The target is a bacterial single-stranded DNA-binding protein: MSINVCTFSGRLGRDSEARYTPSGTAILEFSLAVDTGFGDKKSSFWLRCAMFGDRGQKLSQYLLKGQQVIVSGEFSPREYQAKDGTTKLSMDLRVGTVELIGGKQDGGYRDSPPPPQPKPQSSAAPSTRKPATFDDMDDDIPF

The starting binder is a nanobody, numbered sequentially along its chain: QVQLQESGGGLVQPGGSLRLSCAASGTDDGSYYFGWYRQAPGKERELVASIFFDGYPDYAESVEGRFTISRDNVKNTLYLQMNSLKPEDTAMYYCRDFYTDSWGQGTQVTVSS

Backbone model:
Amino acid sequence: MSINVCTFSGRLGRDSEARYTPSGTAILEFSLAVDTGFGDKKSSFWLRCAMFGDRGQKLSQYLLKGQQVIVSGEFSPREYQAKDGTTKLSMDLRVGTVELIGGKQDGGYRDSPPPPQPKPQSSAAPSTRKPATFDDMDDDIPF
Amino acid sequence: QVQLQESGGGLVQPGGSLRLSCAASGTDDGSYYFGWYRQAPGKERELVASIFFDGYPDYAESVEGRFTISRDNVKNTLYLQMNSLKPEDTAMYYCRDFYTDSWGQGTQVTVSS
């Protein structure tokens, strides 16, 4: 028996879409921008999410562009051939749970870590840059 | 745009088998969610099988146990193995990419003696 459970936070790049399978099971599809790194190394990737079942149907009205969420589920990286012949990688998640972070307003969640908490040792240990210097990166992720 | 090309249709006797293929090209996000539809003469298209990016399949009751959908992510190809074919399975079969709402041209399956 293997374990495949990954948890991510991010925000939707566009409104979620609801569909039904041939057997009538609801599917809620959405994509999240997931941030990585800090400061000058800040980056992001797209996570393609799908949630089966009636809970997704109820959530669709809340999962709109810009909404911040926490998702957990089965992660599957998938290689494919793009139109230009290059190999690309899709980050896919079969979602088991979704939690909304705050409202749709401003979202209290930031893309940066909390401020660093240096130890009193005064060591030269590597530390993150202060998060308050991050740029407006959340608008730089077109979908 | 996504381009979809079906193949593998033909004439087969009742009880026979066919394997349909759908090659996807031109997508920037890969084959996310696929489905096979069929349309018999004078009827509406019906969704008979679908497969998600993780390989999880789903089937309409009319084909469950006889049809098997699968995918090859490296080749961006979707398959439909059809066993124990019946005359009621006679139709034009189409693959669809749900994300881009793209359709193929279809491949004819005819089940008759």

Every structure and every effect on binding described here is a computational prediction, not a measurement.

## Candidate 1: S50Q+Y99D

The pair S50Q+Y99D is predicted to weaken binding. It lengthens a polar side chain in the binder's CDR2 and replaces a CDR3 aromatic ring with a negative charge. Neither version is placed reliably on the target, so contacts cannot explain the loss. The starting sequence remains the template, the best design so far, from which each candidate is made.

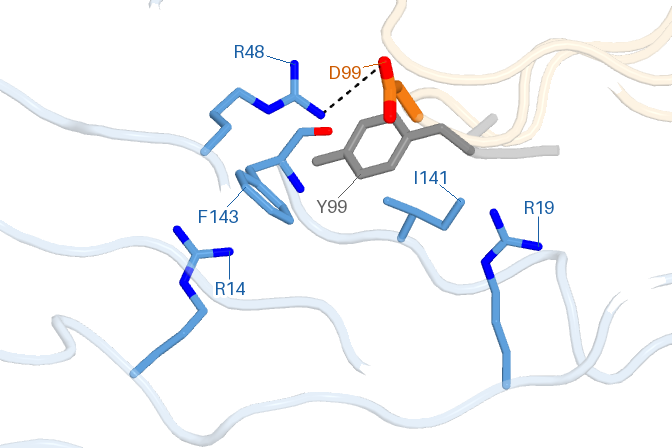
Y99D, with the old side chain in gray, the new one in orange, and target residues including Arg14, Arg19 and Arg48 in blue. In every panel, a dashed line is a polar contact in that particular model; the text follows the consensus of the predictions, so the two can differ.

## Candidate 2: D58N

For D58N, the predicted effect is negative. Asparagine keeps the shape of this CDR2 aspartate but removes its charge. The carboxylate may matter, although both poses are too uncertain to identify a partner.

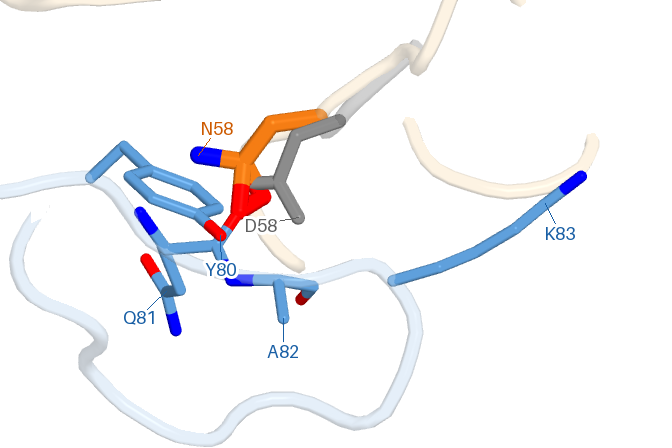
D58N near target Tyr80, Gln81 and Lys83, with the old binder overlaid on the new pose.

## Candidate 3: T27N+F53I

T27N+F53I gives a predicted loss. CDR1 exchanges one small polar residue for another, while CDR2 trades a flat ring for a branched aliphatic group. The binding mode stays unresolved, and either substitution could be responsible.

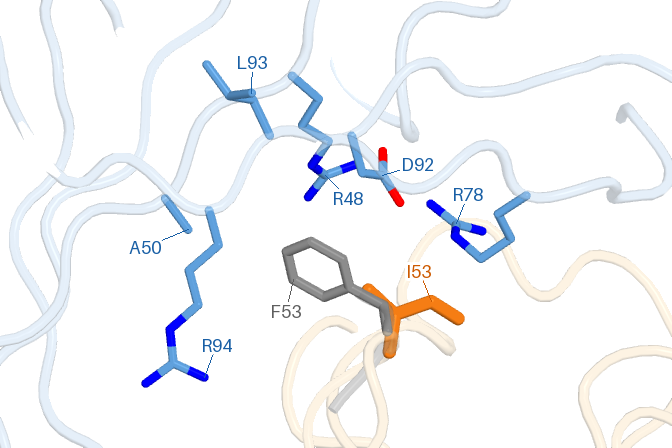
F53I with target Arg78, Asp92, Leu93 and Arg94.

## Candidate 4: F53R

Predicted affinity is lower with F53R. Two candidates lacking the binder's Phe53 have now lost ground, which suggests that its ring is useful, though there is no dependable pose to show how.

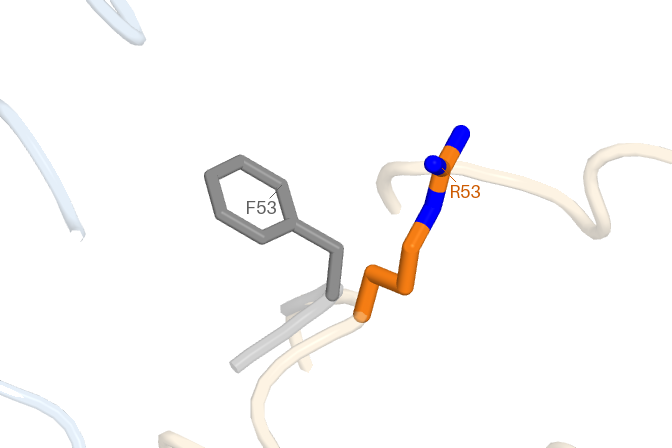
F53R, with the old binder overlaid on the new pose and no target residue near enough to draw.

## Candidate 5: G30H+S31R

G30H+S31R is predicted to be deleterious. Two small CDR1 residues become bulky, and the loop acquires a positive charge. With the complex poorly defined before and after, the effects of size, charge and flexibility cannot be separated.

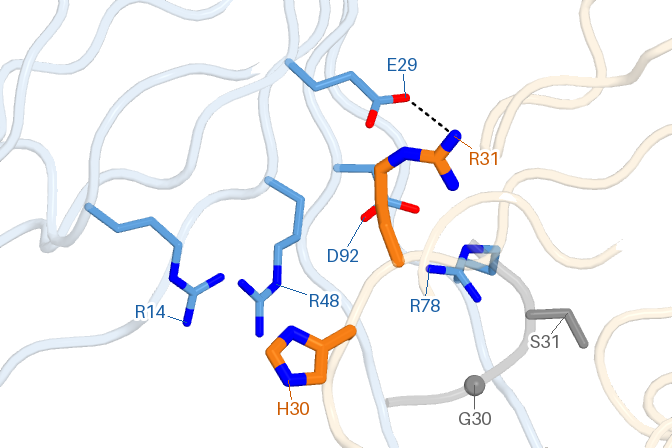
G30H+S31R near target Arg14, Arg48 and Arg78, with the old binder superposed on the new pose.

## Candidate 6: Y99F

Y99F is predicted to be neutral. Removing the hydroxyl from this CDR3 ring leaves the nanobody's placement unsettled, and the starting sequence is still the template.

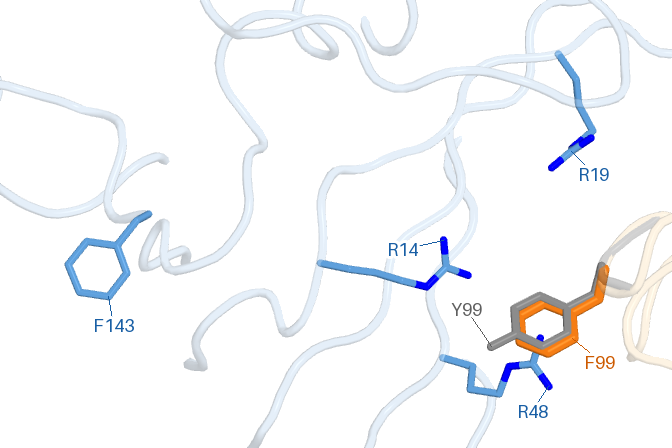
Y99F with target Arg14, Arg19, Arg48 and Phe143.

## Candidate 7: D54W+Y99M

With D54W+Y99M, predicted affinity is essentially unchanged. A CDR2 acid becomes a large aromatic residue, and the CDR3 ring becomes a flexible thioether chain. No trustworthy pose emerges. The two effects could be small or could cancel, and neither substitution is kept.

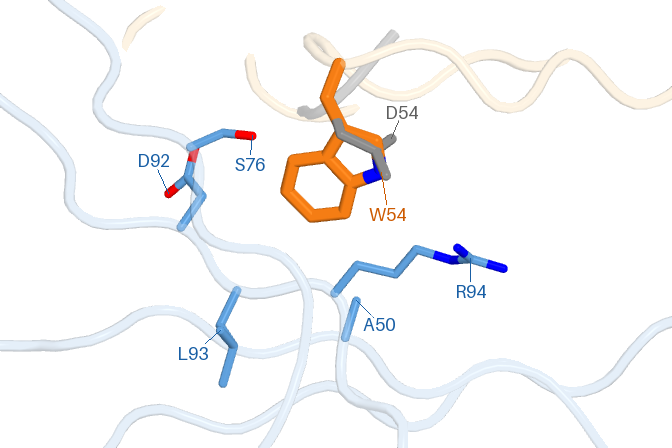
D54W with target Ser76, Asp92 and Arg94.

## Candidate 8: Y32F

Y32F is predicted to strengthen binding. The nanobody now adopts a well-defined pose, in which Phe32 of CDR1 lies against target Glu29, Arg48, Cys49, Ala50 and Asp92, all on β-strands.

The only chemical difference is one hydroxyl. Plausibly this site accepts a ring but cannot repay the cost of burying a polar group at its tip, although Tyr32 has no reliable contacts for comparison. This candidate becomes the template.

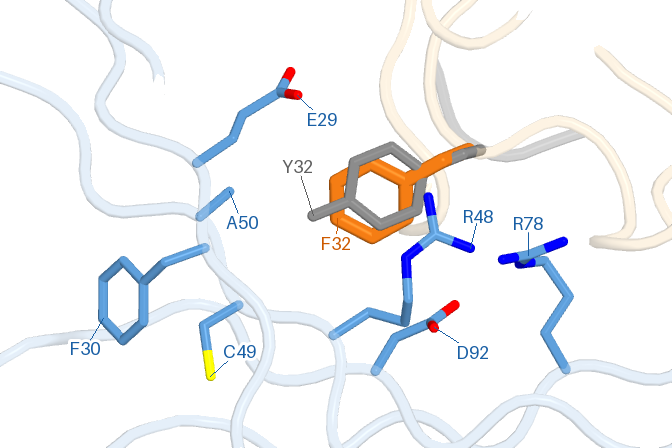
Y32F with target Glu29, Arg48, Cys49, Ala50 and Asp92.

## Candidate 9: D29M

The predicted effect of D29M is negative. In the template, Asp29 of CDR1 forms a salt bridge with target Arg48. Methionine cannot pair with that charge, and the pose becomes uncertain again. This alone does not show whether the trouble is losing aspartate or introducing methionine.

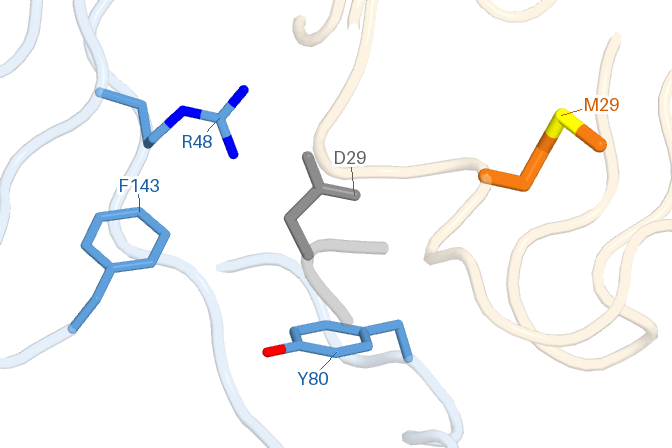
D29M near target Arg48, Tyr80 and Phe143, with the variant superposed on the template's pose.

## Candidate 10: F53P+Y59N

F53P+Y59N is predicted to weaken binding. The template's Phe53 nestles among target Ser76, Arg78, Asp92, Leu93 and Arg94, whereas its Tyr59 only grazes target Pro22 and Ser23. The candidate has no well-defined pose. Proline removes the ring and restricts the CDR2 backbone, making it the likelier cause, but the pair does not isolate it.

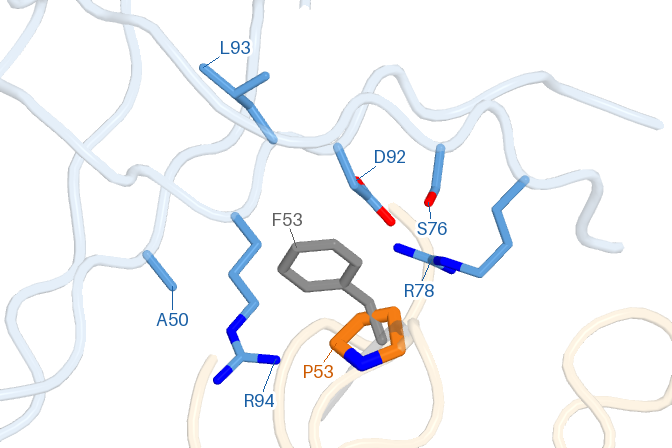
F53P with target Ser76, Arg78, Asp92, Leu93 and Arg94.

## Candidate 11: Y99F

On the Phe32 template, Y99F is again predicted to be neutral. The binder's Tyr99 makes marginal contact with target Arg14 and Arg48. Phe99 rests against target Glu29 and Arg48 and forms a backbone-to-backbone hydrogen bond with target Gln121. These closer contacts bring no predicted gain, so Tyr99 stays.

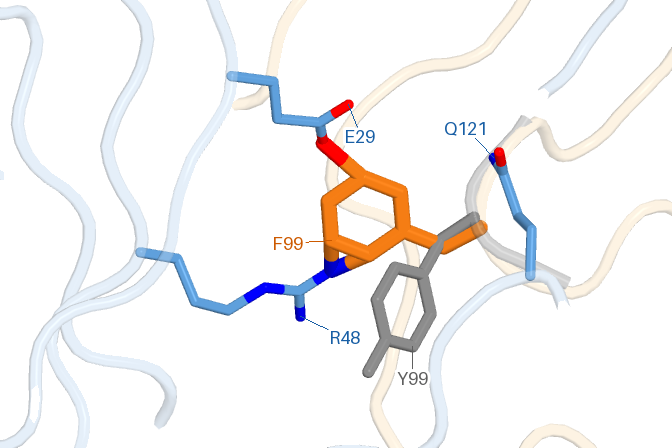
Y99F near target Glu29, Arg48 and Gln121, with the old binder overlaid on the new pose.

## Candidate 12: F52G

F52G produces a predicted loss. The binder's Phe52, in CDR2, covers a hydrophobic patch formed by Ile27, Ala50 and Phe52 of the target. With glycine, the nanobody is no longer placed reliably. The patch probably needs a nonpolar side chain over it, and a more flexible loop may add to the cost.

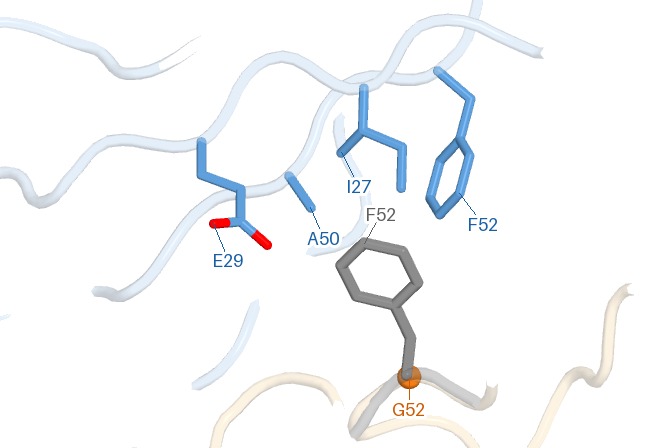
F52G with target Ile27, Glu29, Ala50 and Phe52.

## Candidate 13: D29F

D29F leaves predicted affinity about level. The binder gives up its salt bridge to target Arg48, and the new ring leans on target Tyr80. The salt bridge is therefore dispensable in the model, perhaps because an aromatic contact compensates in a way that methionine does not. The template is unchanged.

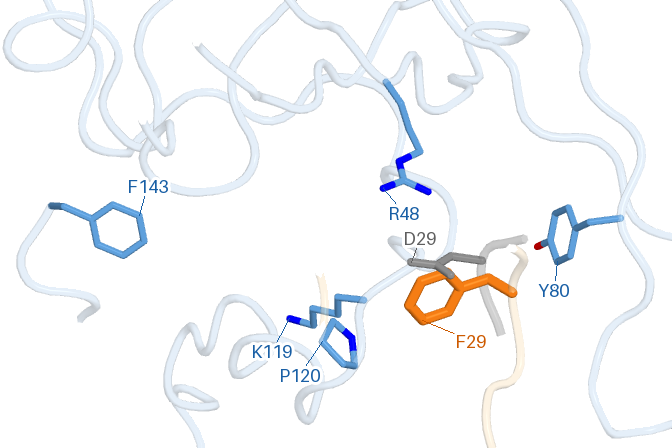
D29F with target Arg48, Tyr80 and Phe143.

## Candidate 14: D29Y+Y99W

D29Y+Y99W yields a predicted gain. In place of the salt bridge, the binder's Tyr29 lies against target Arg48 and Tyr80. In CDR3, where Tyr99 only skimmed the surface, Trp99 contacts target Arg14, Phe30 and Ser31, and its backbone hydrogen-bonds to that arginine.

Broad aromatic faces suit arginine side chains as well as other rings, which may explain the gain. Neither substitution is tested alone, and both enter the template.

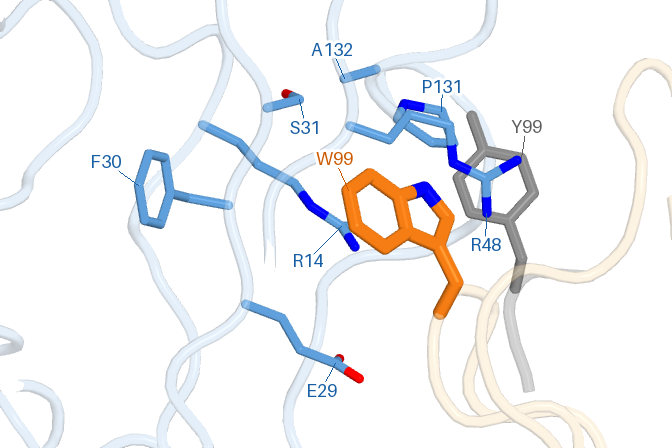
Y99W with target Arg14, Glu29, Phe30, Ser31 and Arg48.

## Candidate 15: S31G+F34M

Predicted affinity is higher with S31G+F34M. The backbone of the binder's Ser31 hydrogen-bonds to target Arg78, whereas Gly31 only brushes that residue. Binder position 34 makes no persistent target contact as either phenylalanine or methionine.

The contacts do not explain this gain, though CDR1 might settle more easily with a glycine or with altered internal packing. Both substitutions are carried forward.

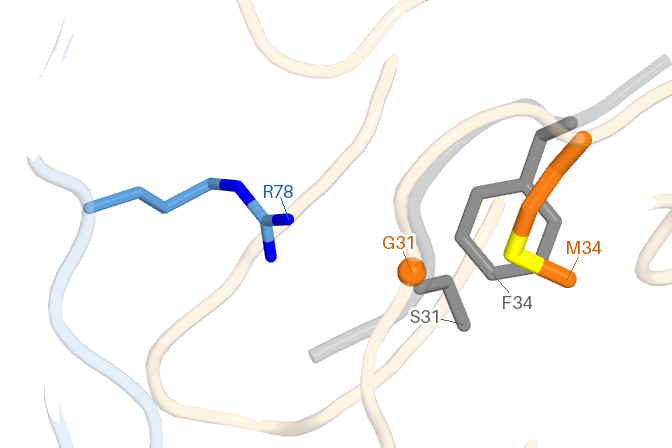
S31G+F34M with target Arg78.

## Candidate 16: Y29H+Y59L

Y29H+Y59L has no appreciable predicted effect. In the current template, Tyr29 only grazes target Tyr80, and His29 makes similarly light contact with target Arg48, Arg78 and Tyr80. Binder position 59 skims target Pro22 and Ser23 with either side chain. Both positions appear peripheral here, and the template keeps its tyrosines.

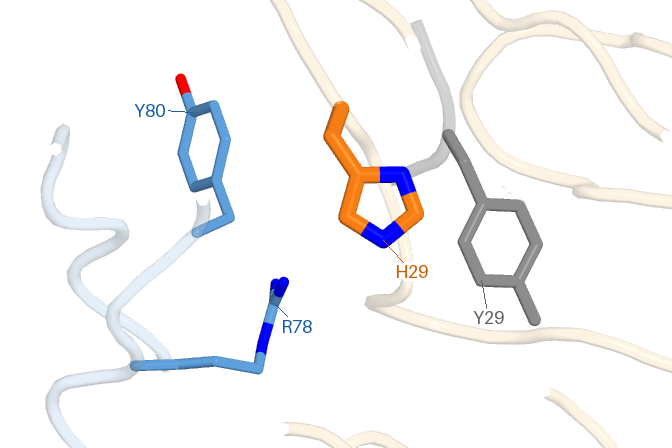
Y29H with target Arg78 and Tyr80.

## Candidate 17: F53H+R96S

F53H+R96S is predicted to be deleterious. The binder's His53 still lies against target Arg78 and Asp92 and adds a hydrogen bond to the latter, but loses the contacts with target Ser76, Leu93 and Arg94. In CDR3, Ser96 removes a positive charge close to target Arg19 and makes no lasting contact itself.

The pose also shifts. The binder's Phe52 leaves target Ile27 and meets Arg94, while target Glu29 loses contact with the binder's Phe32 and gains it with Trp99. Reduced packing at position 53 would fit the earlier losses there, but R96S may contribute too, despite relieving an apparent repulsion.

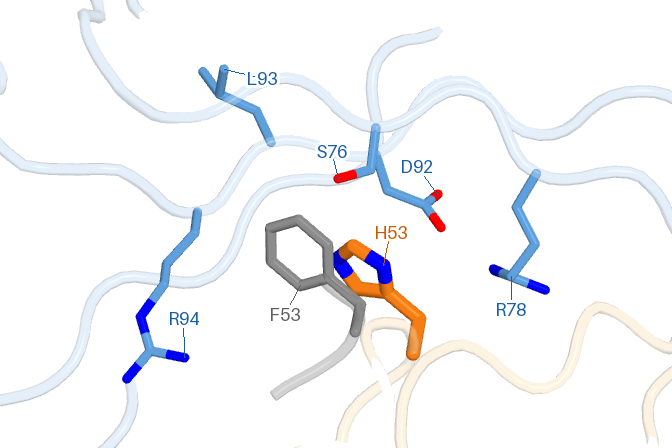
F53H with target Ser76, Arg78, Asp92, Leu93 and Arg94.

## Candidate 18: F52L

F52L brings a large predicted gain. Like the phenylalanine before it, the binder's Leu52 contacts target Ala50 and Phe52, but it exchanges target Ile27 for Arg94. Elsewhere, the binder's Tyr33 gains packing against target Glu29.

Taken with the glycine result, this suggests that the position needs hydrophobic bulk, and that a compact, branched side chain lets the neighboring loops seat better than a ring does. Leu52 joins the template.

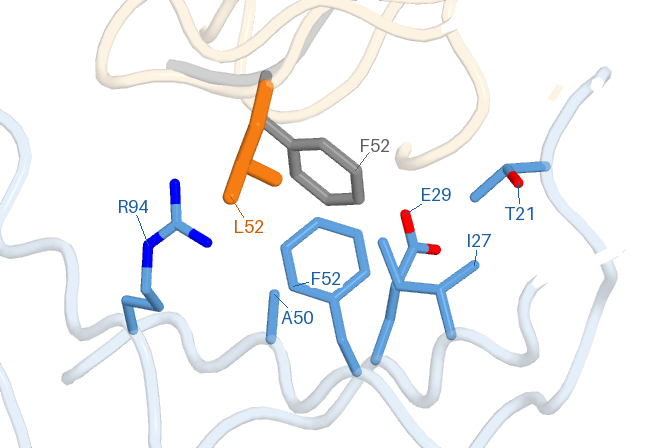
F52L with target Ile27, Glu29, Ala50, Phe52 and Arg94.

## The resulting design and what the predictions favor

The best design overall is candidate 18, which carries D29Y+S31G+Y32F+F34M+F52L+Y99W. Its predicted affinity is far higher than that of the starting nanobody, and its modelled interface is well defined.

Its sequence is: QVQLQESGGGLVQPGGSLRLSCAASGTDYGGFYMGWYRQAPGKERELVASILFDGYPDYAESVEGRFTISRDNVKNTLYLQMNSLKPEDTAMYYCRDFWTDSWGQGTQVTVSS

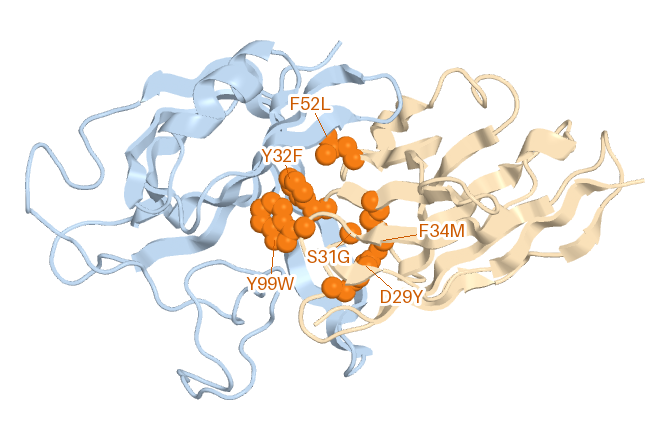
The final complex, with the target in pale blue, the binder in pale orange, and side chains that differ from the start as orange spheres.

The predictions favor nonpolar side chains at binder positions 32, 52 and 53, laid across the target's strands. Position 32 prefers phenylalanine to tyrosine beside target Arg48, Cys49, Ala50 and Asp92. Position 52 prefers leucine over target Ala50, Phe52 and Arg94. Position 53 appears best as phenylalanine, reaching from target Ser76 and Arg78 to Asp92, Leu93 and Arg94.

Around this core, the modelled interface sets aromatic rings against the target's arginines: the binder's Tyr33 and Phe98 meet Arg19, its Tyr56 meets Arg94, and its Trp99 meets Arg48. Polar contacts complete the site. The binder's Asp54 forms a salt bridge with target Arg94, and its Asp58 hydrogen-bonds to target Thr21 and Ser23. The framework takes part as well, with Leu47 against target Thr21 and Pro22. Most of these outer roles rest on the structure and are not tested by single substitutions.

The predictions argue against stripping the side chain from binder position 52, replacing Phe53, neutralizing Asp58, or enlarging positions 30 and 31 together. Position 29 tolerates aspartate or an aromatic ring, but methionine is disfavored. Overall, they favor a closely fitting hydrophobic core, supported by aromatic and acidic side chains on an arginine-rich target surface.